# Designing a minibinder against methylmalonyl-CoA epimerase

The target is methylmalonyl-CoA epimerase from Actinomycetota, an enzyme that interconverts the two epimers of methylmalonyl-CoA. The site combines its N-terminal segment with a nearby surface of loops and helices, where basic and hydrophobic side chains mix.

Target sequence: MPALPHKIEGTFVSELAEYLIQLDHVGIAVSDLNTAIEFYQGTLGMVPIHQEENLEQQVVEVMLQPPGGGALIQLLAPLTSESEIAKFLDRNGVGVQQIAYRVSDVTAACAAARAAGIRVIYPNAKRGTNDSLINFLHPKDCGGVLIELVQVN

Starting 93-residue minibinder: SNYYTLYLEDEDYYLRVYLEDDDYDYFDDDDVFVIAKMYEKDGDEDEPVKVANGMFFEDNGKYYLTVGGDLYEFDDEDAYEEIVEEIKEAAAQ

Folding the sequences together gives this model.
């Protein structure tokens, strides 16, 4: 017979909120990157400041800075039909795919998220854009939204 | 049935514990989570009343269950894995 777990009384790990610094970016899945850049830059006045291909996930990312500063817009376009972004587009169409919160310590923030009953997608942080460390919170535990936690370099 | 029933020290509630595949396809891996659903013991057996969600997880070599705002710790990996194996056996039937 399995031994039952026992309740931990008293001290709880720091709340996830203590690790949050700011909204880092909103990730938007798009099918045509050039068309999306034309809208965000040409119509909304945002400035592309970084482009990167992620060959493991088969996507191209473009980071756009709003004219007033603040959180970035990340455009995500698939390089191939095998991309997770291509799969998102097939199910949902063009739209917001993620929001990303900048955190002081992604490993500690993930531990706090788990203790709060939030599924963390990867057991350990992964490398993200511009040599950042990232992990993700499962959308079913976050009100239907995929949340990225990002520790910048 | 595809779950294992777990009784904690709380006499008002019980848990149904599942293996749940991640139905969000952004990620390449087949992500499987060990989740818990908490139910009132005195509810209608034909329509059980779920009152909370939870999950099992590992962190730094320790094994936990969170549910209903509470945190529980397993004595060791073997205690945790025995429950996971019970769920796998229930799912295979």
């Amino acid at each position: 017979m399995p031994a039952l777990p026992h309740k931990i009384e008293g001290t709880f790990v720091s709340e996830l909120a203590e690790y949050l610094i700011q909204l880092d970016h909103v990730g938007i899945a798009v099918s045509d990157l050039n068309t999306a850049i034309e809208f965000y830059q040409g119509t909304l006045g945002m400035v592309p400041i970084h482009q990167e291909e992620n060959l493991e996930q088969q996507v191209v990312e473009v980071m756009l800075q709003p004219p007033g500063g603040g959180a970035l817009i990340q455009l995500l376009a698939p390089l191939t039909s095998e991309s997770e972004i291509a799969k998102f587009l097939d199910r949902n169409g063009v739209g917001v795919q993620q929001i990303a919160y900048r955190v002081s310590d992604v490993t500690a923030a993930c531990a706090a998220a788990r203790a709060a009953g939030i599924r963390v997608i990867y057991p350990n942080a992964k490398r993200g854009t511009n040599d950042s460390l990232i992990n993700f919170l499962h959308p079913k535990d976050c009100g239907g939204v995929l949340i990225e936690l990002v520790q910048v370099n | 049935s595809n779950y294992y029933t777990l009784y904690l020290e709380d006499e008002d509630y019980y848990l149904r514990v599942y293996l749940e595949d991640d139905d969000y396809d952004y990620f390449d891996d087949d992500d499987v989570f060990v989740i818990a659903k908490m139910y009132e013991k005195d509810g209608d057996e034909d329509e059980p009343v779920k009152v909370a969600n939870g999950m099992f997880f590992e962190d730094n070599g320790k094994y936990y269950l969170t549910v209903g705002g509470d945190l529980y710790e397993f004595d060791d990996e073997d205690a945790y894995e025995e429950i996971v194996e019970e769920i796998k056996e229930a799912a295979a039937q």

All structures and binding outcomes here are predictions, with no experimental affinity data behind them.

At the start, the binder's sixth strand pairs with target His6 and Ile8, while an acidic, aromatic binder loop reaches target Arg91, Arg119 and Lys140. Each round changes the template, meaning the best design so far, and is compared with it.

## Round 1: F57D/Y72Q

F57D/Y72Q is predicted to impair binding. In the template, binder Phe57, on the fourth strand, rests against target Arg114 and Ala115, and Tyr72, on the sixth, covers target Pro5, His6 and Lys7. The variant cannot be docked with confidence, so its contacts are unknown. Trading both rings for smaller polar groups plausibly removes too much packing surface. The template stays.

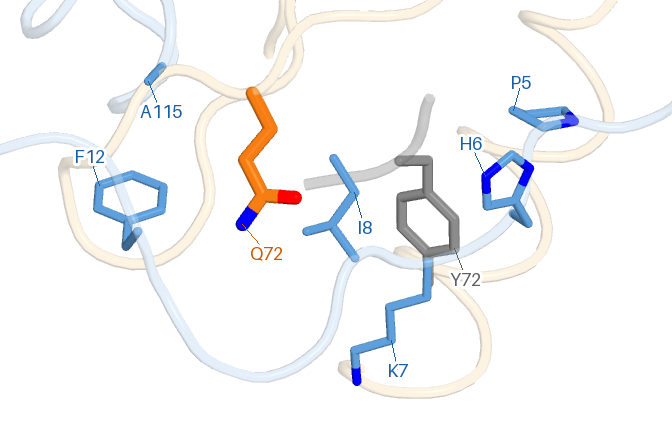
Y72Q near target Pro5, His6, Lys7 and Ile8, with the variant overlaid on the earlier pose, the old side chain gray, the new one orange and target residues blue. Here and below, any dashes link polar atoms that lie close in one sampled model; the text counts only contacts that most of the models share.

## Round 2: E82Q

With E82Q, computed binding is essentially unchanged. This position in the binder's helix touches target Pro2 as either glutamate or glutamine, which suggests the charge matters little there. Binder Glu73 loses a hydrogen bond to target His6 without evident cost. Glu82 is retained.

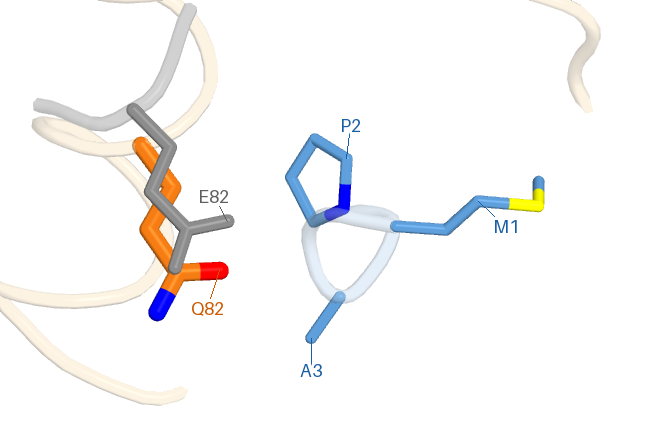
E82Q beside target Met1, Pro2 and Ala3.

## Round 3: D70R/A79E

The D70R/A79E variant ranks lower. Binder Asp70, on the sixth strand, had a salt bridge with target Lys7, while helix residue Ala79 only grazed target Pro2 and Ala3. No reliable pose emerges for the variant. Arginine facing lysine could turn attraction into repulsion, but a new charge beside the nonpolar N-terminus might also contribute. Neither change is kept.

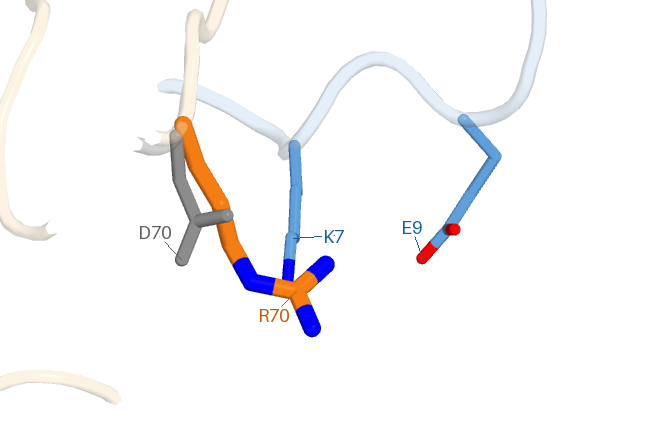
D70R near target Lys7 and Glu9, with the variant overlaid on the earlier pose.

## Round 4: T66Q

T66Q improves the modelled interface. Binder Thr66 hydrogen-bonded to the backbone of target Ala115. Gln66 instead hydrogen-bonds to target Arg114 and the Val120 backbone, and lies against both residues and Arg119. Its longer reach, and an amide that can both donate and accept, probably suit this polar patch.

The whole pose shifts too. Binder Tyr7 replaces Leu6 against target Leu4, and binder Glu9 forms a backbone hydrogen bond with target Pro5. Hydrogen bonds from binder Asp22 to target His138 and from Phe27 to target Glu84 disappear. This variant becomes the template.

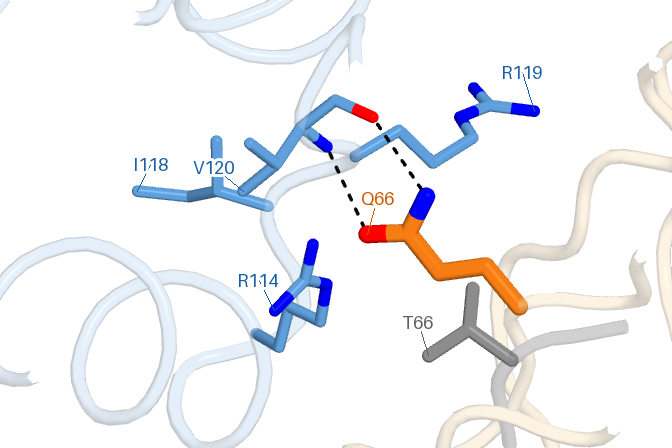
T66Q with target Arg114, Ile118, Arg119 and Val120, the old binder overlaid on the new pose.

## Round 5: Y72F/E73W

Computed binding goes up with Y72F/E73W. Binder Phe72 covers target Pro5, His6 and Lys7 just as tyrosine did, so the hydroxyl looks dispensable. Trp73 keeps the backbone pairing with target His6 and the packing against His6 and Ile8, although a further hydrogen bond to His6 goes, as does the salt bridge from binder Glu11 to target Lys7.

A broader nonpolar surface over the paired strands may explain the gain, but the individual contributions cannot be separated. Both changes carry forward.

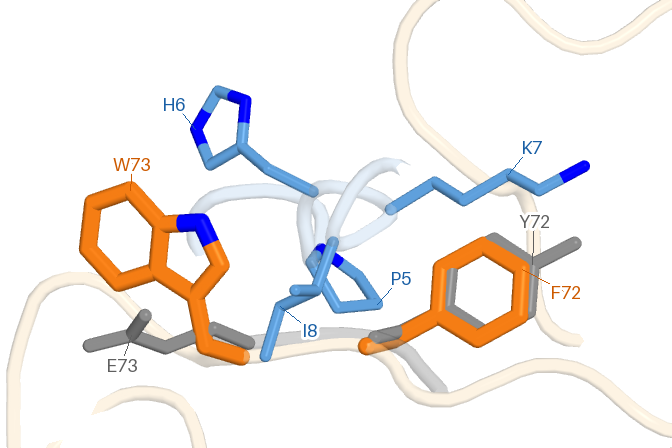
Y72F/E73W along target Pro5, His6, Lys7 and Ile8.

## Round 6: F33L/A79L

F33L/A79L is predicted to improve binding. On the binder's third strand, Leu33 preserves phenylalanine's contacts with target Arg119 and His138 and adds Lys140, perhaps fitting better among their side chains. Leu79 touches target Ala3, whereas alanine in the template touched Pro2 as well, and binder Leu8 leaves target Pro5. These modest shifts do not reveal which leucine helps. Both enter the template.

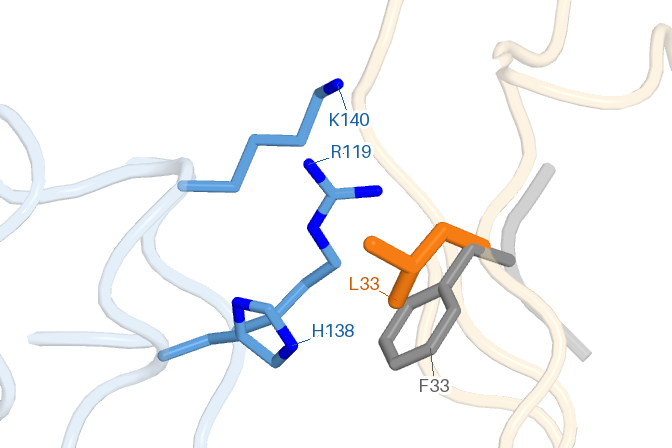
F33L among target Arg119, His138 and Lys140.

## Round 7: F57Q/F72N

Under F57Q/F72N, the modelled interface deteriorates. Binder Phe57 by now sits on target Pro123; glutamine holds that contact and adds a hydrogen bond to the target Ile121 backbone. Asn72, however, has no stable partner, abandoning target Pro5, His6 and Lys7. Binder Tyr7 and Glu9 also lose contacts with that segment, and new packing by binder Met55 and Leu71 does not make up the difference.

Losing the ring at 72 is the likelier cause, though here, as in round 1, position 57 changes alongside it. The template keeps both phenylalanines.

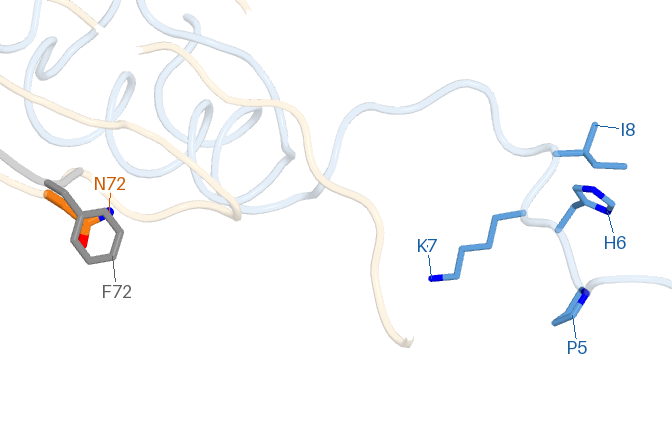
F72N next to target Pro5, His6, Lys7 and Ile8.

## Round 8: Y26H

Y26H ranks about level with the template. Binder loop residue Tyr26 leans on target Phe88 and Pro139, while histidine meets target His138 instead. Near the target's N-terminus, some packing is gained and a backbone hydrogen bond is lost. The loop appears to tolerate either ring, and Tyr26 stays.

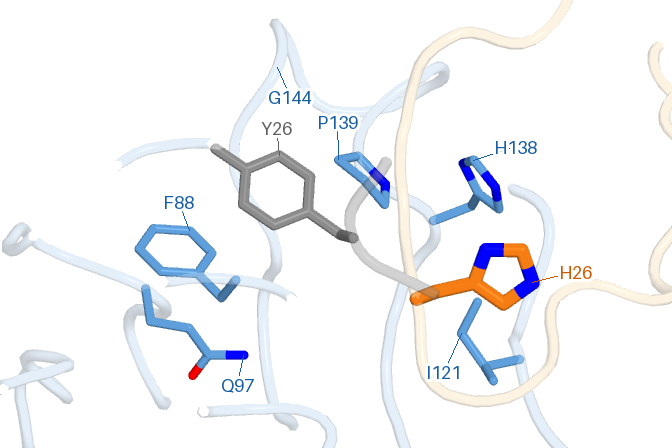
Y26H with target Phe88, His138, Pro139 and neighbouring residues.

## Round 9: Y24A

Computed binding holds roughly steady with Y24A. Binder Tyr24, in the same loop, lies across target Pro139, Lys140 and Gly144, and alanine makes no lasting contact. Binder Glu9 picks up target Leu4 elsewhere. Apparently a ring can touch a good stretch of target and still contribute little. The change is not adopted.

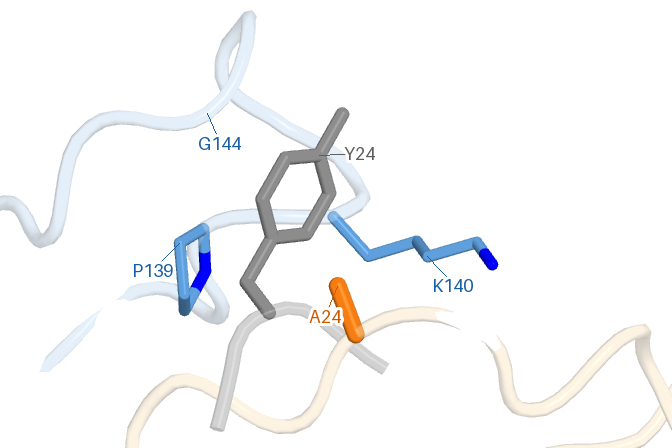
Y24A opposite target Pro139, Lys140 and Gly144.

## Round 10: L33M/G69L

L33M/G69L is predicted to impair binding severely. Binder Met33 reaches the same target residues as leucine: Arg119, His138 and Lys140. In the loop before the sixth strand, Gly69 only brushed target Arg114 and Ala115, and Leu69 now presses on Ala115. Binder Tyr24 loses target Lys140, and binder Asn53 loses its hydrogen bond to target Asp141.

The contacts hardly explain so large a drop. Glycine may allow a turn geometry that leucine strains, but methionine is not cleared. Both are discarded.

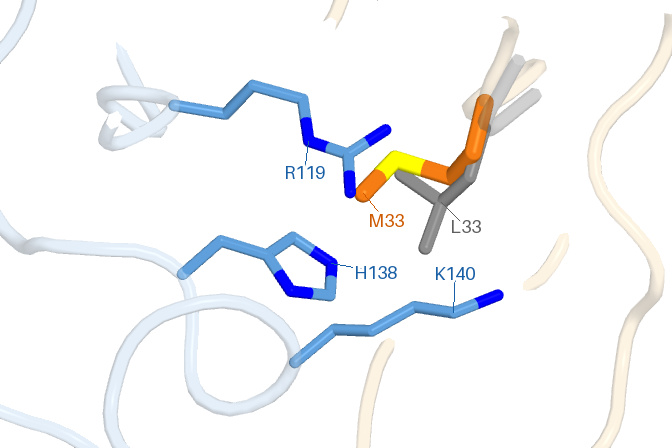
L33M with target Arg119, His138 and Lys140.

## Round 11: Y7E/Y26H

Y7E/Y26H leaves the modelled interface about as good as before. Binder loop residue Glu7 contacts target Leu4 as tyrosine did. His26 gives up target Phe88 and Pro139 and this time only skims Glu84 and Arg91. Binder Leu8 regains target Pro5, and Gly69 makes a backbone hydrogen bond with target Arg114. Neither tyrosine seems essential, but the template is unchanged.

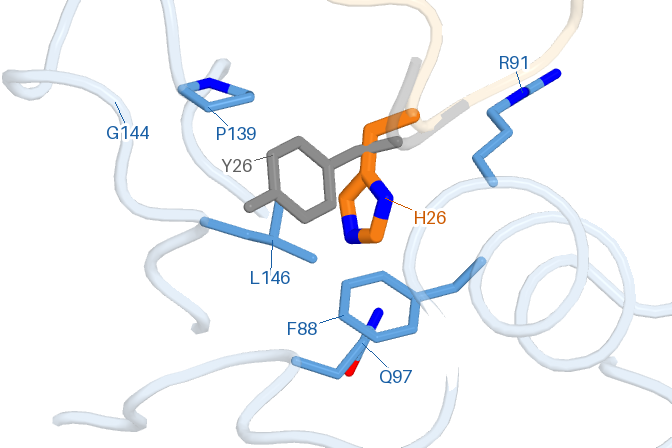
Y26H near target Phe88, Arg91, Pro139 and surrounding residues.

## Round 12: E20D/L79E

Computed binding goes down sharply with E20D/L79E. Binder loop residue Asp20 maintains glutamate's salt bridges with target Arg119 and Lys140, but the shorter side chain no longer packs against Lys140. Glu79 touches target Pro2 where leucine touched Ala3.

Placing a carboxylate against these nonpolar residues could carry a desolvation cost. That would fit round 3, although Glu79 is never tested alone and the shortening at 20 may matter too. Glu20 and Leu79 remain.

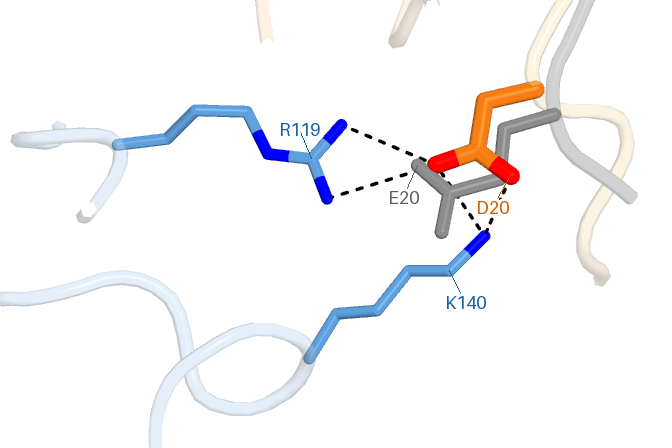
E20D facing target Arg119 and Lys140.

## Round 13: D21Y/Y24V

D21Y/Y24V makes no appreciable difference to predicted binding. Binder Asp21 had a backbone-mediated hydrogen bond with target Lys140, which Tyr21 scarcely reaches. Val24, like alanine earlier, loses the contacts with target Pro139, Lys140 and Gly144. This part of the loop again looks permissive, and the template stands.

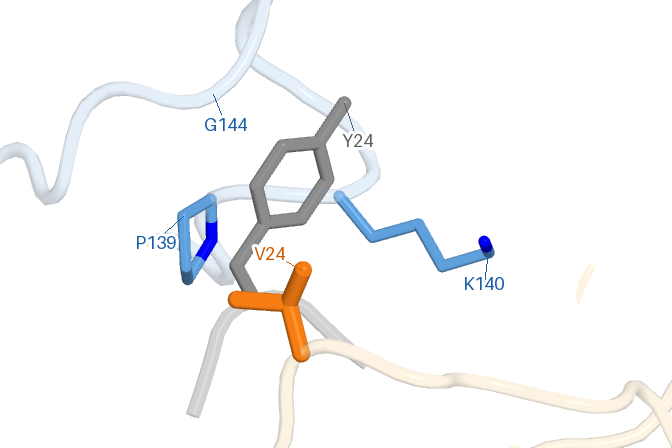
Y24V beside target Pro139, Lys140 and Gly144.

## Round 14: L8Q/L71F

The L8Q/L71F variant ranks much lower. Binder loop residue Leu8 was only loosely touching target Leu4 and Pro5, and Gln8 settles on Leu4. On the sixth strand, Phe71 retains leucine's backbone pairing with target Ile8 and its packing on Ile8 and Pro123, and adds Arg114.

Around them, binder Tyr4, Leu6 and Tyr7 find new partners at the target's N-terminus, while the hydrogen bonds from binder Glu9 to target Pro5 and from Asp25 to target Arg91 vanish. The larger ring may crowd the interface, or Gln8 may unsettle the binder's own packing. Neither change is carried forward.

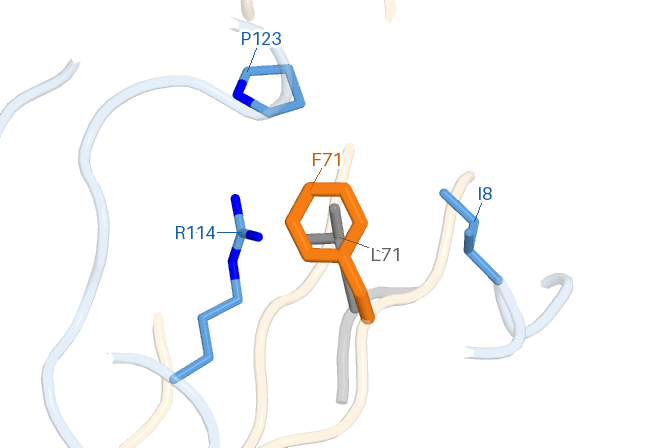
L71F among target Ile8, Arg114 and Pro123.

## Round 15: Y7R/D22N

With Y7R/D22N, the modelled interface improves. Binder Arg7 lies on target Leu4, as tyrosine and glutamate did. Loop residue 22 stays marginal, near target Lys140 as aspartate and near His138 as asparagine.

The clearer differences are next door: binder Leu8 contacts target Pro5, Glu9 contacts target Leu4, and Asp23 forms a salt bridge with target Lys140. The benefit may therefore be indirect, and cannot be assigned to one change. Both are kept.

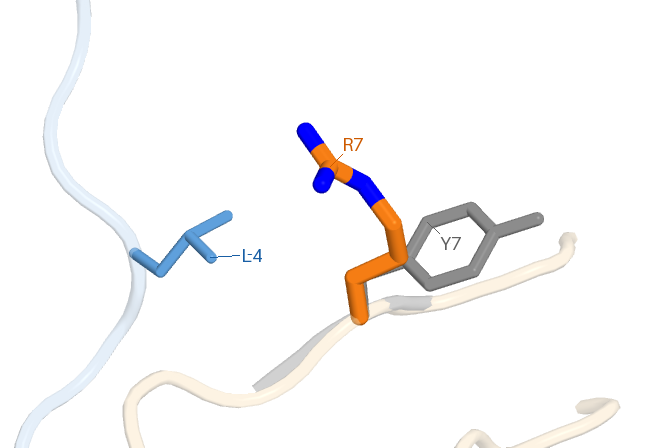
Y7R against target Leu4.

## What this target wants

The best design is the round 15 variant, carrying Y7R/D22N/F33L/T66Q/Y72F/E73W/A79L. It ranks far higher than the start and has a confidently predicted interface.

Final sequence: SNYYTLRLEDEDYYLRVYLEDNDYDYFDDDDVLVIAKMYEKDGDEDEPVKVANGMFFEDNGKYYLQVGGDLFWFDDEDLYEEIVEEIKEAAAQ

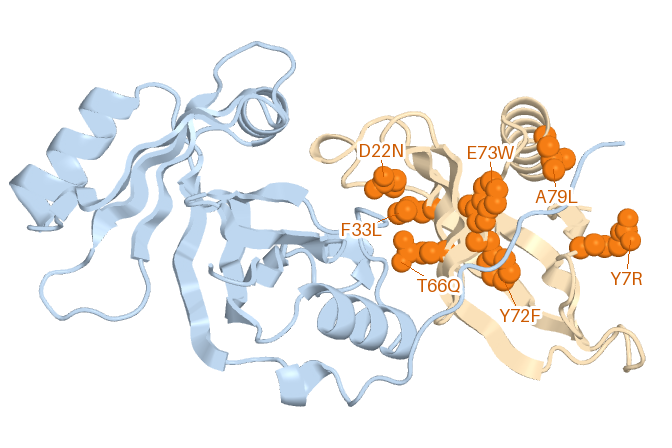
The final complex, with the target pale blue, the binder pale orange and side chains that differ from the start shown as orange spheres.

The predictions favor a binder strand paired with target His6 and Ile8 and lined with hydrophobic side chains: Leu71, Phe72 and Trp73. They also favor glutamine at binder position 66, reaching target Arg114 and the Val120 backbone, the only gain traced to a single change.

Around that core, the preferred design places binder Leu33 against target Arg119, His138 and Lys140, Phe57 on target Pro123, and Leu79 by target Pro2 and Ala3. Acidic residues meet the target's basic ones, notably binder Asp70 at Lys7, Glu20 at Arg119 and Asp23 at Lys140. Binder positions 7, 21, 24, 26 and 82 appear tolerant of the substitutions tried.

The predictions argue against polar replacements for the rings at binder positions 57 and 72, arginine at 70, glutamate at 79, and extra bulk at 69 or 71. Each warning comes from paired changes, so the partner change, including L8Q, E20D or L33M, may share the responsibility.